# Designing a Minibinder Against an AbiEii-Family Toxin

The target is a nucleotidyl transferase toxin of the AbiEii family, from a type IV toxin-antitoxin system in Rhodanobacteraceae; the chain shown may be a single domain of it. The binder is a 67-residue helical minibinder.

Target sequence: MNLFPTTGTAPLLGQTLAACVPELRRRCSDPWAVIGSAAAWLAGADVEVADVDVLTSARDARSLVRHWQGRLLDTAGLKDADRFRSHFARFDFPLPVEVMGDLEVARPEGWRRVHVGATTLVQIDRLSVPIPTLDEQLRLLECFGRPKDRLRAGLLTHLRDAPA

Starting binder sequence: MDDRELTPNERLTLALLFRHYRAEFGDGPSSAEFDAMSPAELRRAGREFFRELGGDDFEEFLAEAAR

Predicted complex (target, then binder):
């Protein structure tokens, strides 16, 4: 069993969080959280982490573009523009940091704002990283509905159901 | 050798490793215990936890954090 495909991830993830989390705490005026594969990894799931996804408001996303100008890679938006839209920016950290302001997902009834209802603070040495609770991560993955989201949901469901 | 101070990134990398170990096995030092461990203790435990998680070159793993 390949239990540790994320072996190279931990050092880069750590470097990225150390560089960006203090700035996010200082600069964001609205609630924010790390979501996606990094949040799943921090919750204990054995997933690959290629970037750090941050959910926040559009005004915080714009503010971060100003503060992190020297790191700005692009603002082209998420790949699945027919499924997702946001005030998007990607920044050059050891792992790319992707900020999604006022993220929305396409639903049959129209575009819906993505919310994180409950968060928890993951304490990693001196860093406090807000991520969605396991239940909220599962709800978000169901909302996103991509094949990779379903695979990740399976890993998180297993983690939630494991004995304490 | 193991007494050498950990860089901030090495320490953070070990904290992440210990977190994953606790998630997988339900065991290991708490966050408070981690804070009290010496560099030698952290490296020794980290090496063991890394191996138990299926890792195969702890020195290279940790060296990436020191970059």
């Amino acid at each position: 069993m390949n239990l540790f495909p994320t072996t190279g991830t931990a050092p880069l993830l750590g470097q990225t969080l150390a560089a960006c989390v203090p700035e996010l705490r200082r600069r964001c005026s609205d609630p924010w959280a790390v979501i996606g594969s990094a949040a799943a990894w921090l919750a204990g799931a054995d997933v690959e982490v290629a970037d750090v996804d941050v959910l926040t408001s559009a005004r915080d996303a714009r503010s971060l573009v100003r503060h992190w100008q020297g790191r700005l890679l692009d603002t082209a938006g998420l790949k699945d523009a027919d499924r997702f839209r946001s005030h998007f920016a990607r920044f050059d950290f050891p792992l790319p940091v992707e900020v999604m302001g006022d993220l929305e997902v396409a639903r049959p009834e129209g575009w819906r704002r993505v919310h994180v209802g409950a968060t928890t603070l993951v304490q990693i040495d001196r860093l406090s990283v807000p991520i969605p609770t396991l239940d909220e991560q599962l709800r978000l993955l169901e909302c996103f509905g991509r094949p990779k989201d379903r695979l990740r949901a399976g890993l998180l469901t297993h983690l939630r159901d494991a004995p304490a | 050798m193991d007494d050498r101070e950990l860089t901030p990134n090495e320490r953070l990398t070990l904290a992440l490793l210990f977190r994953h170990y606790r998630a997988e096995f339900g065991d290991g030092p708490s966050s408070a215990e981690f804070d009290a461990m010496s560099p030698a203790e952290l490296r020794r435990a980290g090496r063991e936890f890394f191996r138990e998680l299926g890792g195969d070159d702890f020195e290279e793993f940790l060296a990436e954090a020191a970059r």

Nobody has measured binding here: the structures, and the verdicts on every mutation, come from computed models.

In the starting model, the binder's helix 1 does most of the work. Its L12 and L16 lie against a nonpolar part of the target that includes A10, A18, W41, I124 and L127. Nearby, binder R11 forms a salt bridge with target D125, while R19 and H20 hydrogen-bond to the target backbone at L42 and W41. Helices 3 and 4 add F50, L53, F61 and E64, which meet the target around F4, T7 and P11. One feature looks awkward: D35, on helix 2, sits close to target D125, and both are negative.

Each trial below is compared with the reference, meaning the best design so far.

## Trial 1: H20→R

This single mutation sits on helix 1, facing target W41 and G44. It is predicted to be advantageous, and R20 enters the reference. H20 packs against W41 and G44 and hydrogen-bonds to the backbone of W41. R20 keeps the W41 packing, reaches D46, and hydrogen-bonds to the backbone of G44 and A45. The likely benefit is a positive charge placed near the acidic D46.

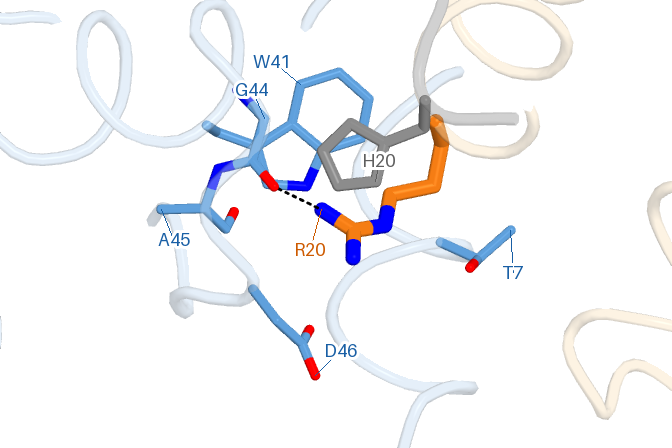
Close-up of H20→R, with the old side chain in gray, the new one in orange and target residues T7, W41, G44, A45 and D46 in blue. Each close-up shows one of several predicted models, with close polar atoms joined by dashes; a bond that most other predictions lack is treated as absent in the text.

## Trial 2: A15→G, R19→Q, L53→R

Two of these mutations are on helix 1, and the third is at the end of helix 3. Together they are predicted to be damaging, so the reference stands. G15 loses most of A15's packing on target I124 and D125. Q19 keeps the hydrogen bond to the L42 backbone and the packing on V122, and R53 shifts to target L3. Binder L12 also loses I124 and L127. Glycine has no side chain to fill the space, which may contribute, but the three effects cannot be separated.

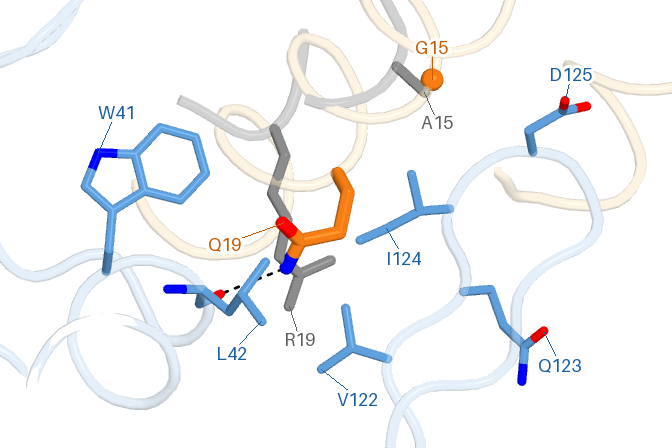
Close-up of A15→G and R19→Q, with target residues W41, L42, V122, Q123, I124 and D125.

## Trial 3: L16→K, F50→L, R67→Y

The mutations fall on helix 1, helix 3 and the C-terminal tail. The set is predicted to be severely damaging and is dropped. In the reference, L16 packs against target A10, L13, W41 and I124, F50 against F4 and T7, and R67 makes only slight contact with Q15. The model finds no reliable placement for the variant, so there are no new contacts to compare. A charged lysine among nonpolar neighbors is a plausible culprit, though not an isolated one.

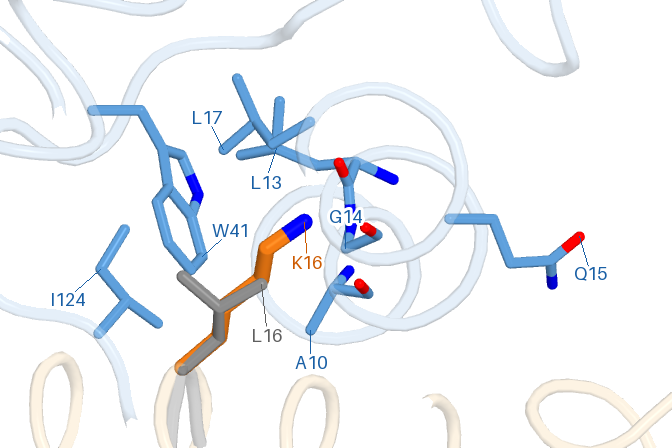
Close-up of L16→K, with the variant laid onto the earlier design's pose and target residues A10, L13, G14, Q15, L17, W41 and I124.

## Trial 4: L6→F

Residue 6 is in the loop ahead of helix 1. The mutation is predicted to be tolerated, with no real change either way, and the reference keeps L6. Neither side chain has a lasting contact with the target, which probably explains the indifference. The one difference is elsewhere: binder F34 now packs against target D125.

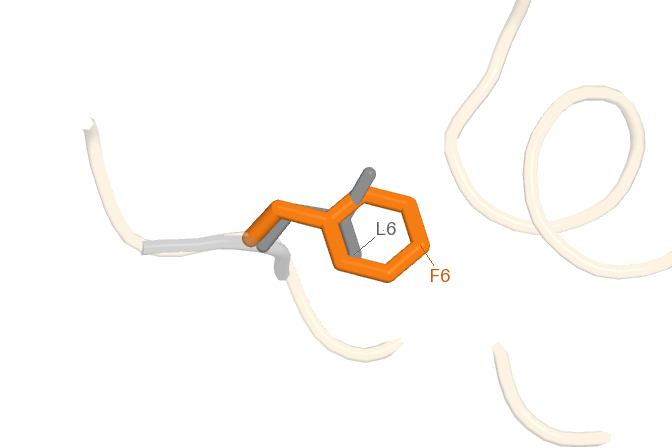
Close-up of L6→F, where no target residue is close enough to be drawn.

## Trial 5: G54→F

G54 lies in the loop after helix 3, just grazing target F4. Replacing it with phenylalanine is predicted to be severely damaging, and G54 stays. F54 gains only a slight touch on T7, while its surroundings rearrange: F50 loses T7, T13 loses A10 and A23 loses G44, although L17 picks up T7 and A10. A large aromatic ring where there was no side chain may force this shift, but the contacts alone do not account for so large a drop.

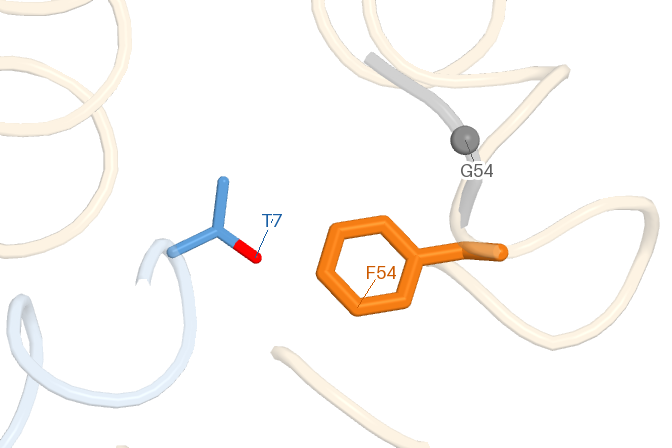
Close-up of G54→F, with the old binder laid onto the new pose and target residue T7.

## Trial 6: L16→E

Here position 16 on helix 1 changes alone. The mutation is predicted to be severely damaging; L16 remains in the reference. Leucine packs on target A10, L13, W41 and I124, whereas the glutamate variant has no dependable modelled pose. The inference is simple: a negative charge is poorly suited to a nonpolar pocket. Because nothing else changes, the loss belongs to this substitution.

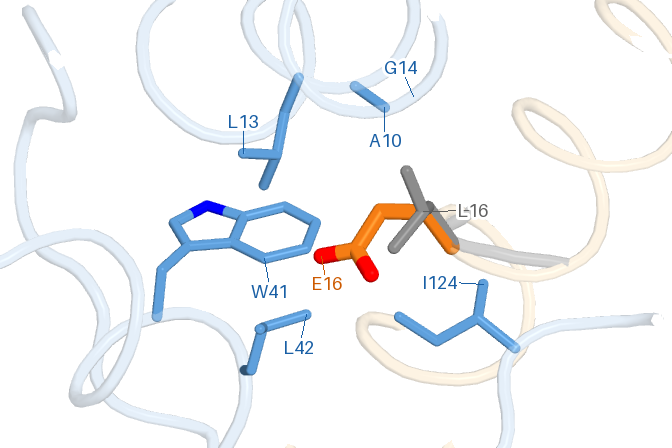
Close-up of L16→E, with the variant laid onto the earlier design's pose and target residues A10, L13, G14, W41, L42 and I124.

## Trial 7: L16→V, R20→T, E24→I

All three mutations are on helix 1. The combination is predicted to be severely damaging, and the reference is unchanged. It shortens L16, removes the charge of R20, which contacts W41, G44, A45 and D46 on the target, and alters E24, which has no steady contact. The model cannot settle the variant on the target. Loss of the arginine's charge near D46 may matter, as may the smaller valine; the trial cannot say which.

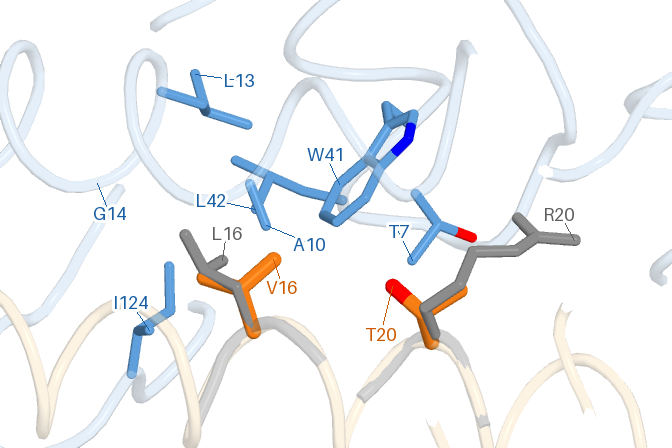
Close-up of L16→V and R20→T, with the variant laid onto the earlier design's pose and target residues T7, A10, L13, G14, W41, L42 and I124.

## Trial 8: L16→A, E24→R, A65→M

Two mutations are on helix 1 and one is on helix 4, where A65 lightly touches target P11 and Q15. The set is predicted to be severely damaging and goes no further. Once more the variant lacks a trustworthy pose. Alanine is nonpolar but much smaller than leucine, so it probably fills the space beside A10, L13, W41 and I124 poorly. The other two mutations could also contribute.

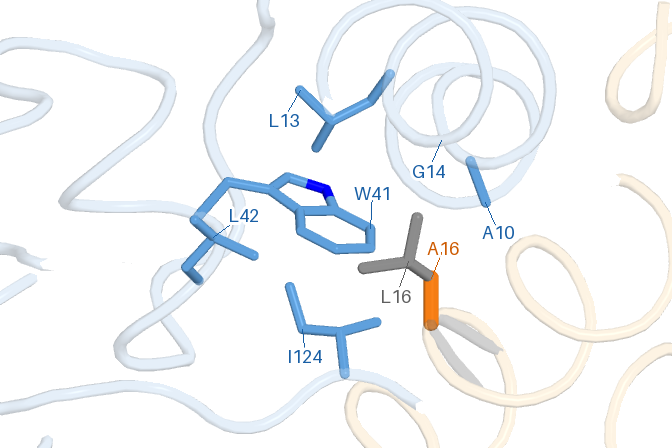
Close-up of L16→A, with the variant laid onto the earlier design's pose and target residues A10, L13, G14, W41, L42 and I124.

## Trial 9: P8→E, F25→R, F49→L

These mutations sit on helix 1, twice, and helix 3, at positions without steady target contacts. Together they are predicted to be advantageous, and all three join the reference. Of the new side chains, only E8 comes near the target, lightly touching A18. R20 also gains a hydrogen bond to the W41 backbone. That is a modest change, and the contacts do not really explain the improvement or show which mutation drives it.

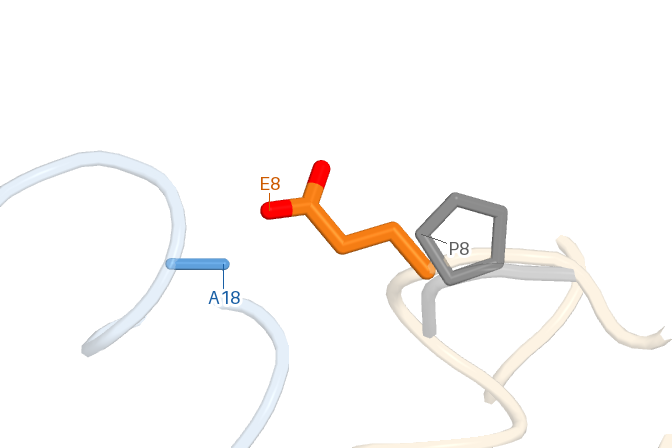
Close-up of P8→E, with target residue A18.

## Trial 10: L12→F, R20→K, E64→Y

Helix 1 carries the first two mutations and helix 4 the third. As a set they are predicted to be severely damaging, leaving the reference as it was. L12 packs on target A18, I124 and L127; R20 hydrogen-bonds to the backbone of W41, G44 and A45; E64 packs on P11, and its own backbone hydrogen-bonds to Q15. The variant has no well-defined pose. Lysine preserves the positive charge, so charge loss at position 20 cannot be the reason.

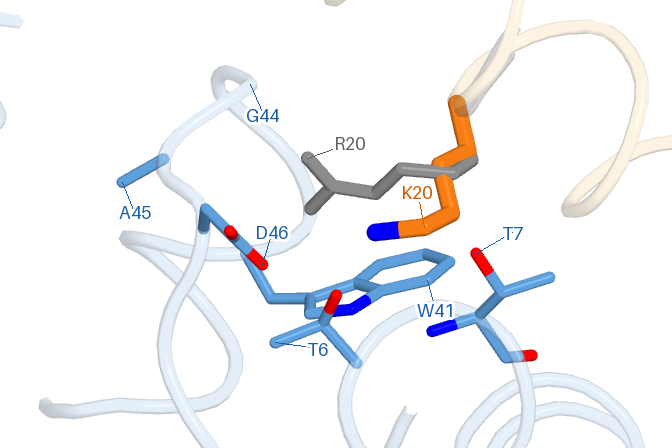
Close-up of R20→K, with the variant laid onto the earlier design's pose and target residues T6, T7, W41, G44, A45 and D46.

## Trial 11: L12→F

This trial tests the helix 1 mutation on its own. It is predicted to be severely damaging, and L12 is kept. F12 still packs on target A18 and L127, but trades I124 for D125. Farther along the helix, R20 loses its hydrogen bond to the W41 backbone and A23 loses G44. The larger aromatic ring probably fits less well here, disturbing the rest of the helix.

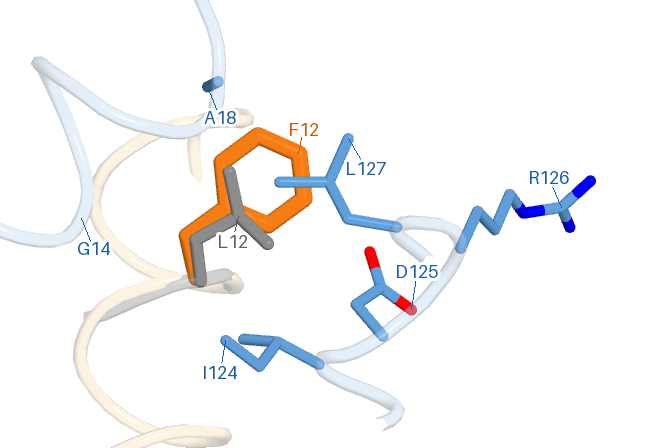
Close-up of L12→F, with target residues G14, A18, I124, D125, R126 and L127.

## Trial 12: D35→R

The mutation reverses the charge on helix 2 beside target D125. It is predicted to be severely damaging, so D35 stays for now. On charge alone this is surprising, since arginine should suit an acidic neighbor better than aspartate does. The model gives the variant no convincing pose, and the contacts offer no explanation.

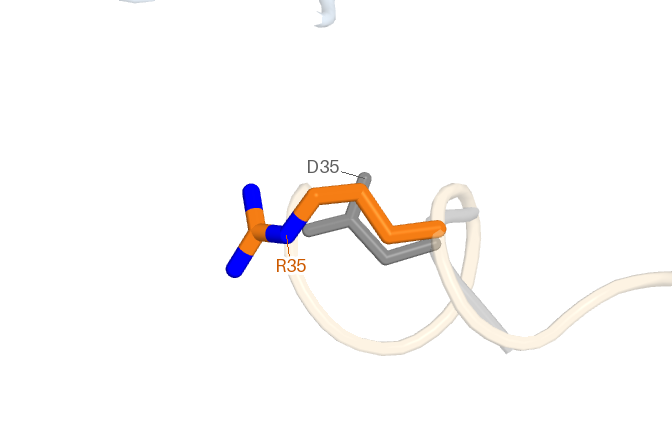
Close-up of D35→R, with the variant laid onto the earlier design's pose and no target residue close enough to be drawn.

## Trial 13: L16→K, R19→N, E64→D

Two helix 1 mutations are joined by one on helix 4. The prediction is severe damage, and none is retained. L16 sits in its nonpolar pocket, R19 hydrogen-bonds to the L42 backbone and packs on V122, and E64 meets P11 and Q15. No pose of the variant is reliable enough to compare. Lysine's charge among nonpolar target residues is again a reasonable suspect, but it is not tested alone.

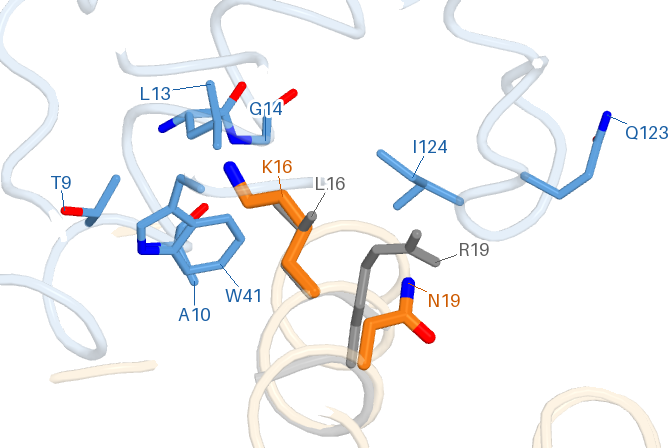
Close-up of L16→K and R19→N, with the variant laid onto the earlier design's pose and target residues T9, A10, L13, G14, W41, Q123 and I124.

## Trial 14: T13→S, E24→I, F50→I

The first two mutations are on helix 1, the third on helix 3. They are predicted to be severely damaging together, and the reference holds. S13 keeps target P11 but loses A10, I24 moves from near D46 to F4, and I50 barely reaches T7. R20 gains T6, T7 and a salt bridge with D46, yet gives up the G44 backbone. The smaller side chains at 13 and 50 may weaken packing; new polar contacts evidently do not compensate.

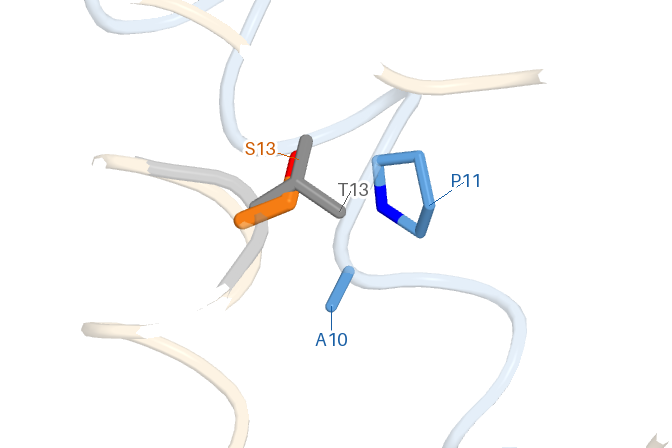
Close-up of T13→S, with target residues A10 and P11.

## Trial 15: N9→D, R20→A, L62→Y

Two mutations are on helix 1 and one is on helix 4. Severe damage is predicted, and the reference is untouched. N9 packs on target Q15, L62 has no steady contact, and R20 packs on W41 while hydrogen-bonding to the backbone of W41, G44 and A45. Alanine cannot make those hydrogen bonds through its side chain, a likely part of the problem. With no secure pose, the shares remain unknown.

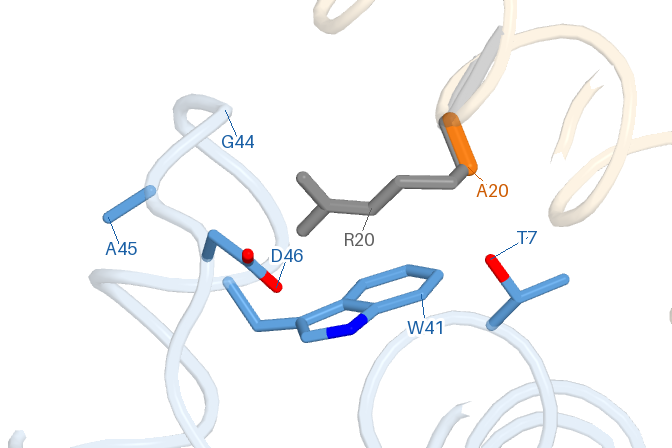
Close-up of R20→A, with the variant laid onto the earlier design's pose and target residues T7, W41, G44, A45 and D46.

## Trial 16: R19→V, E24→K, D35→R

Helix 1 takes two mutations and helix 2 takes one. The trio is predicted to be advantageous and becomes part of the reference. V19 gives up the hydrogen bond to the L42 backbone but packs on target V122 and I124. K24 forms a salt bridge with D46 and hydrogen-bonds to the G44 backbone, where E24 had placed like charge near D46. R35 packs on D125 and hydrogen-bonds to its backbone. L12 loses A18, I124 and L127, so the gain has a cost. Replacing acids near target acids probably helps, but D35→R failed alone in Trial 12, so its value appears to depend on context.

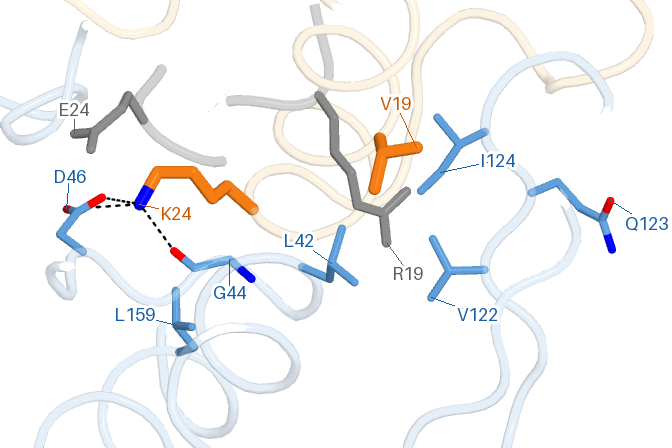
Close-up of R19→V and E24→K, with target residues L42, G44, D46, V122, Q123, I124 and L159.

## Trial 17: R20→Y, R22→I, A65→L

The first two mutations are on helix 1, the last on helix 4. The outcome is predicted to be severely damaging, and all three are discarded. R20 now has a salt bridge with target D46 as well as its backbone hydrogen bonds, R22 hydrogen-bonds to the Q123 backbone, and A65 packs on P11. The variant's pose is too uncertain to read. Removing two positive charges beside an acidic target residue is a likely, unproven cause.

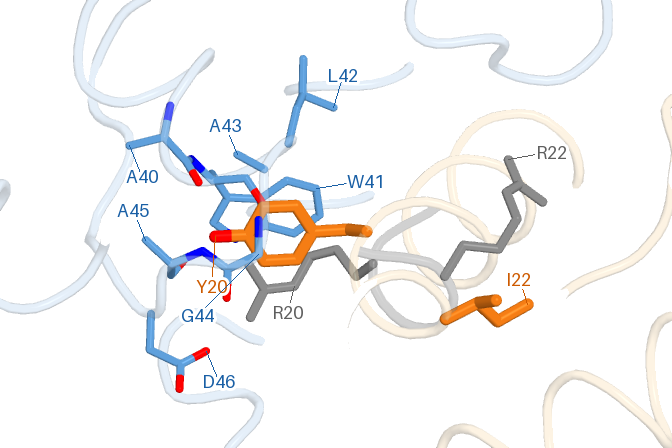
Close-up of R20→Y and R22→I, with the variant laid onto the earlier design's pose and target residues A40, W41, L42, A43, G44, A45 and D46.

## Trial 18: L12→I, L17→A, F61→V

Two helix 1 mutations accompany one on helix 4. The set is predicted to be tolerated, about level with the reference, which is retained. I12 keeps target G14 and adds I124, while A17 and V61 both still pack on F4. All three replacements remain nonpolar, which probably explains why so little is lost.

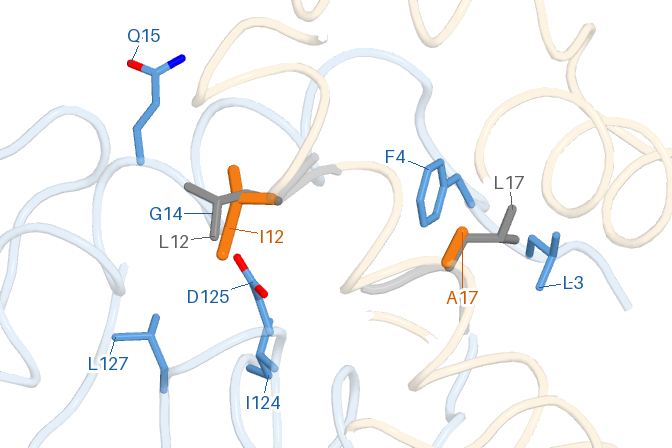
Close-up of L12→I and L17→A, with target residues L3, F4, G14, Q15, I124, D125 and L127.

## Trial 19: R11→Y, L17→M, L53→T

The mutations lie on helix 1, twice, and helix 3. They are predicted to be severely damaging, and the reference survives intact. Y11 still packs on and hydrogen-bonds to target D125, but the salt bridge is gone. M17 keeps F4, whereas T53 moves from F4 to L3. A15 also loses I124 and D125. Neutral tyrosine cannot replace arginine's charge, a plausible but unisolated cause.

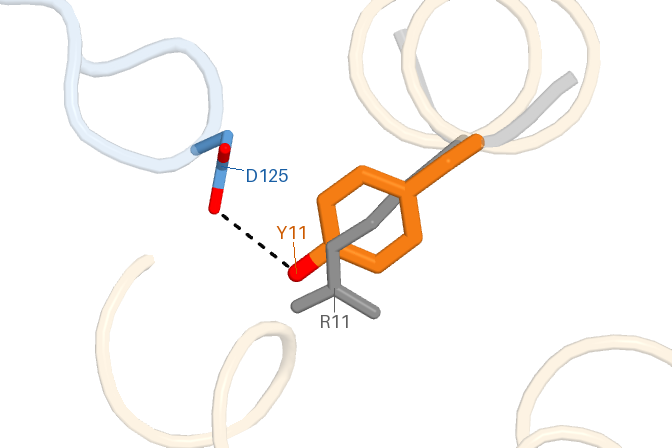
Close-up of R11→Y, with target residue D125.

## The final design

The best design is the one from Trial 16, carrying H20→R, P8→E, F25→R, F49→L, R19→V, E24→K and D35→R. It is predicted to be far better than the start, with a confidently modelled interface.

Final binder sequence: MDDRELTENERLTLALLFVRYRAKRGDGPSSAEFRAMSPAELRRAGRELFRELGGDDFEEFLAEAAR

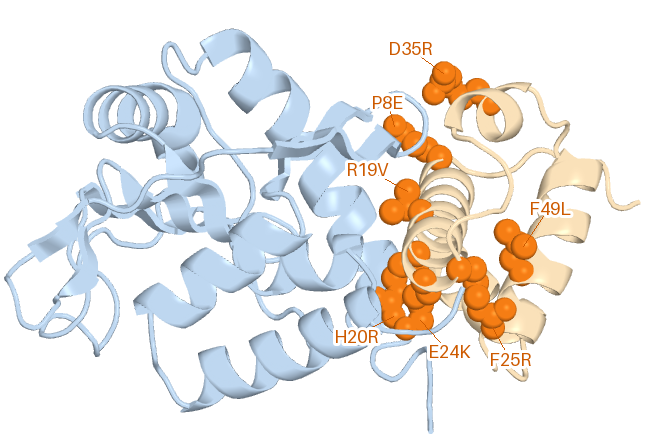
The whole final complex, with the target in pale blue, the binder in pale orange and the side chains that differ from the start as orange spheres.

## What this target wants from a binder

The predictions favor a helix 1 that pairs a nonpolar face with positive charge. Position 16 wants leucine against target A10, L13, W41 and I124: glutamate fails alone, and lysine, valine and alanine fail in combinations. Position 12 favors an aliphatic side chain; phenylalanine fails alone, while isoleucine is tolerated in a set. V19 suits V122 and I124, though its benefit was never isolated.

Near target D46, arginine at 20 is the best-supported choice: it beats histidine alone, and every set replacing it fails. K24 also suits D46, but its evidence comes from one successful set. Near D125, R11 appears worth keeping, while R35 helps only in the company of other mutations.

Around target F4, the binder needs nonpolar contact from L17, L53 and F61, with some freedom over size at 17 and 61. G54 should stay small. The predictions advise against charge in the pocket around L16, acids facing D46, and bulk at positions 12 and 54.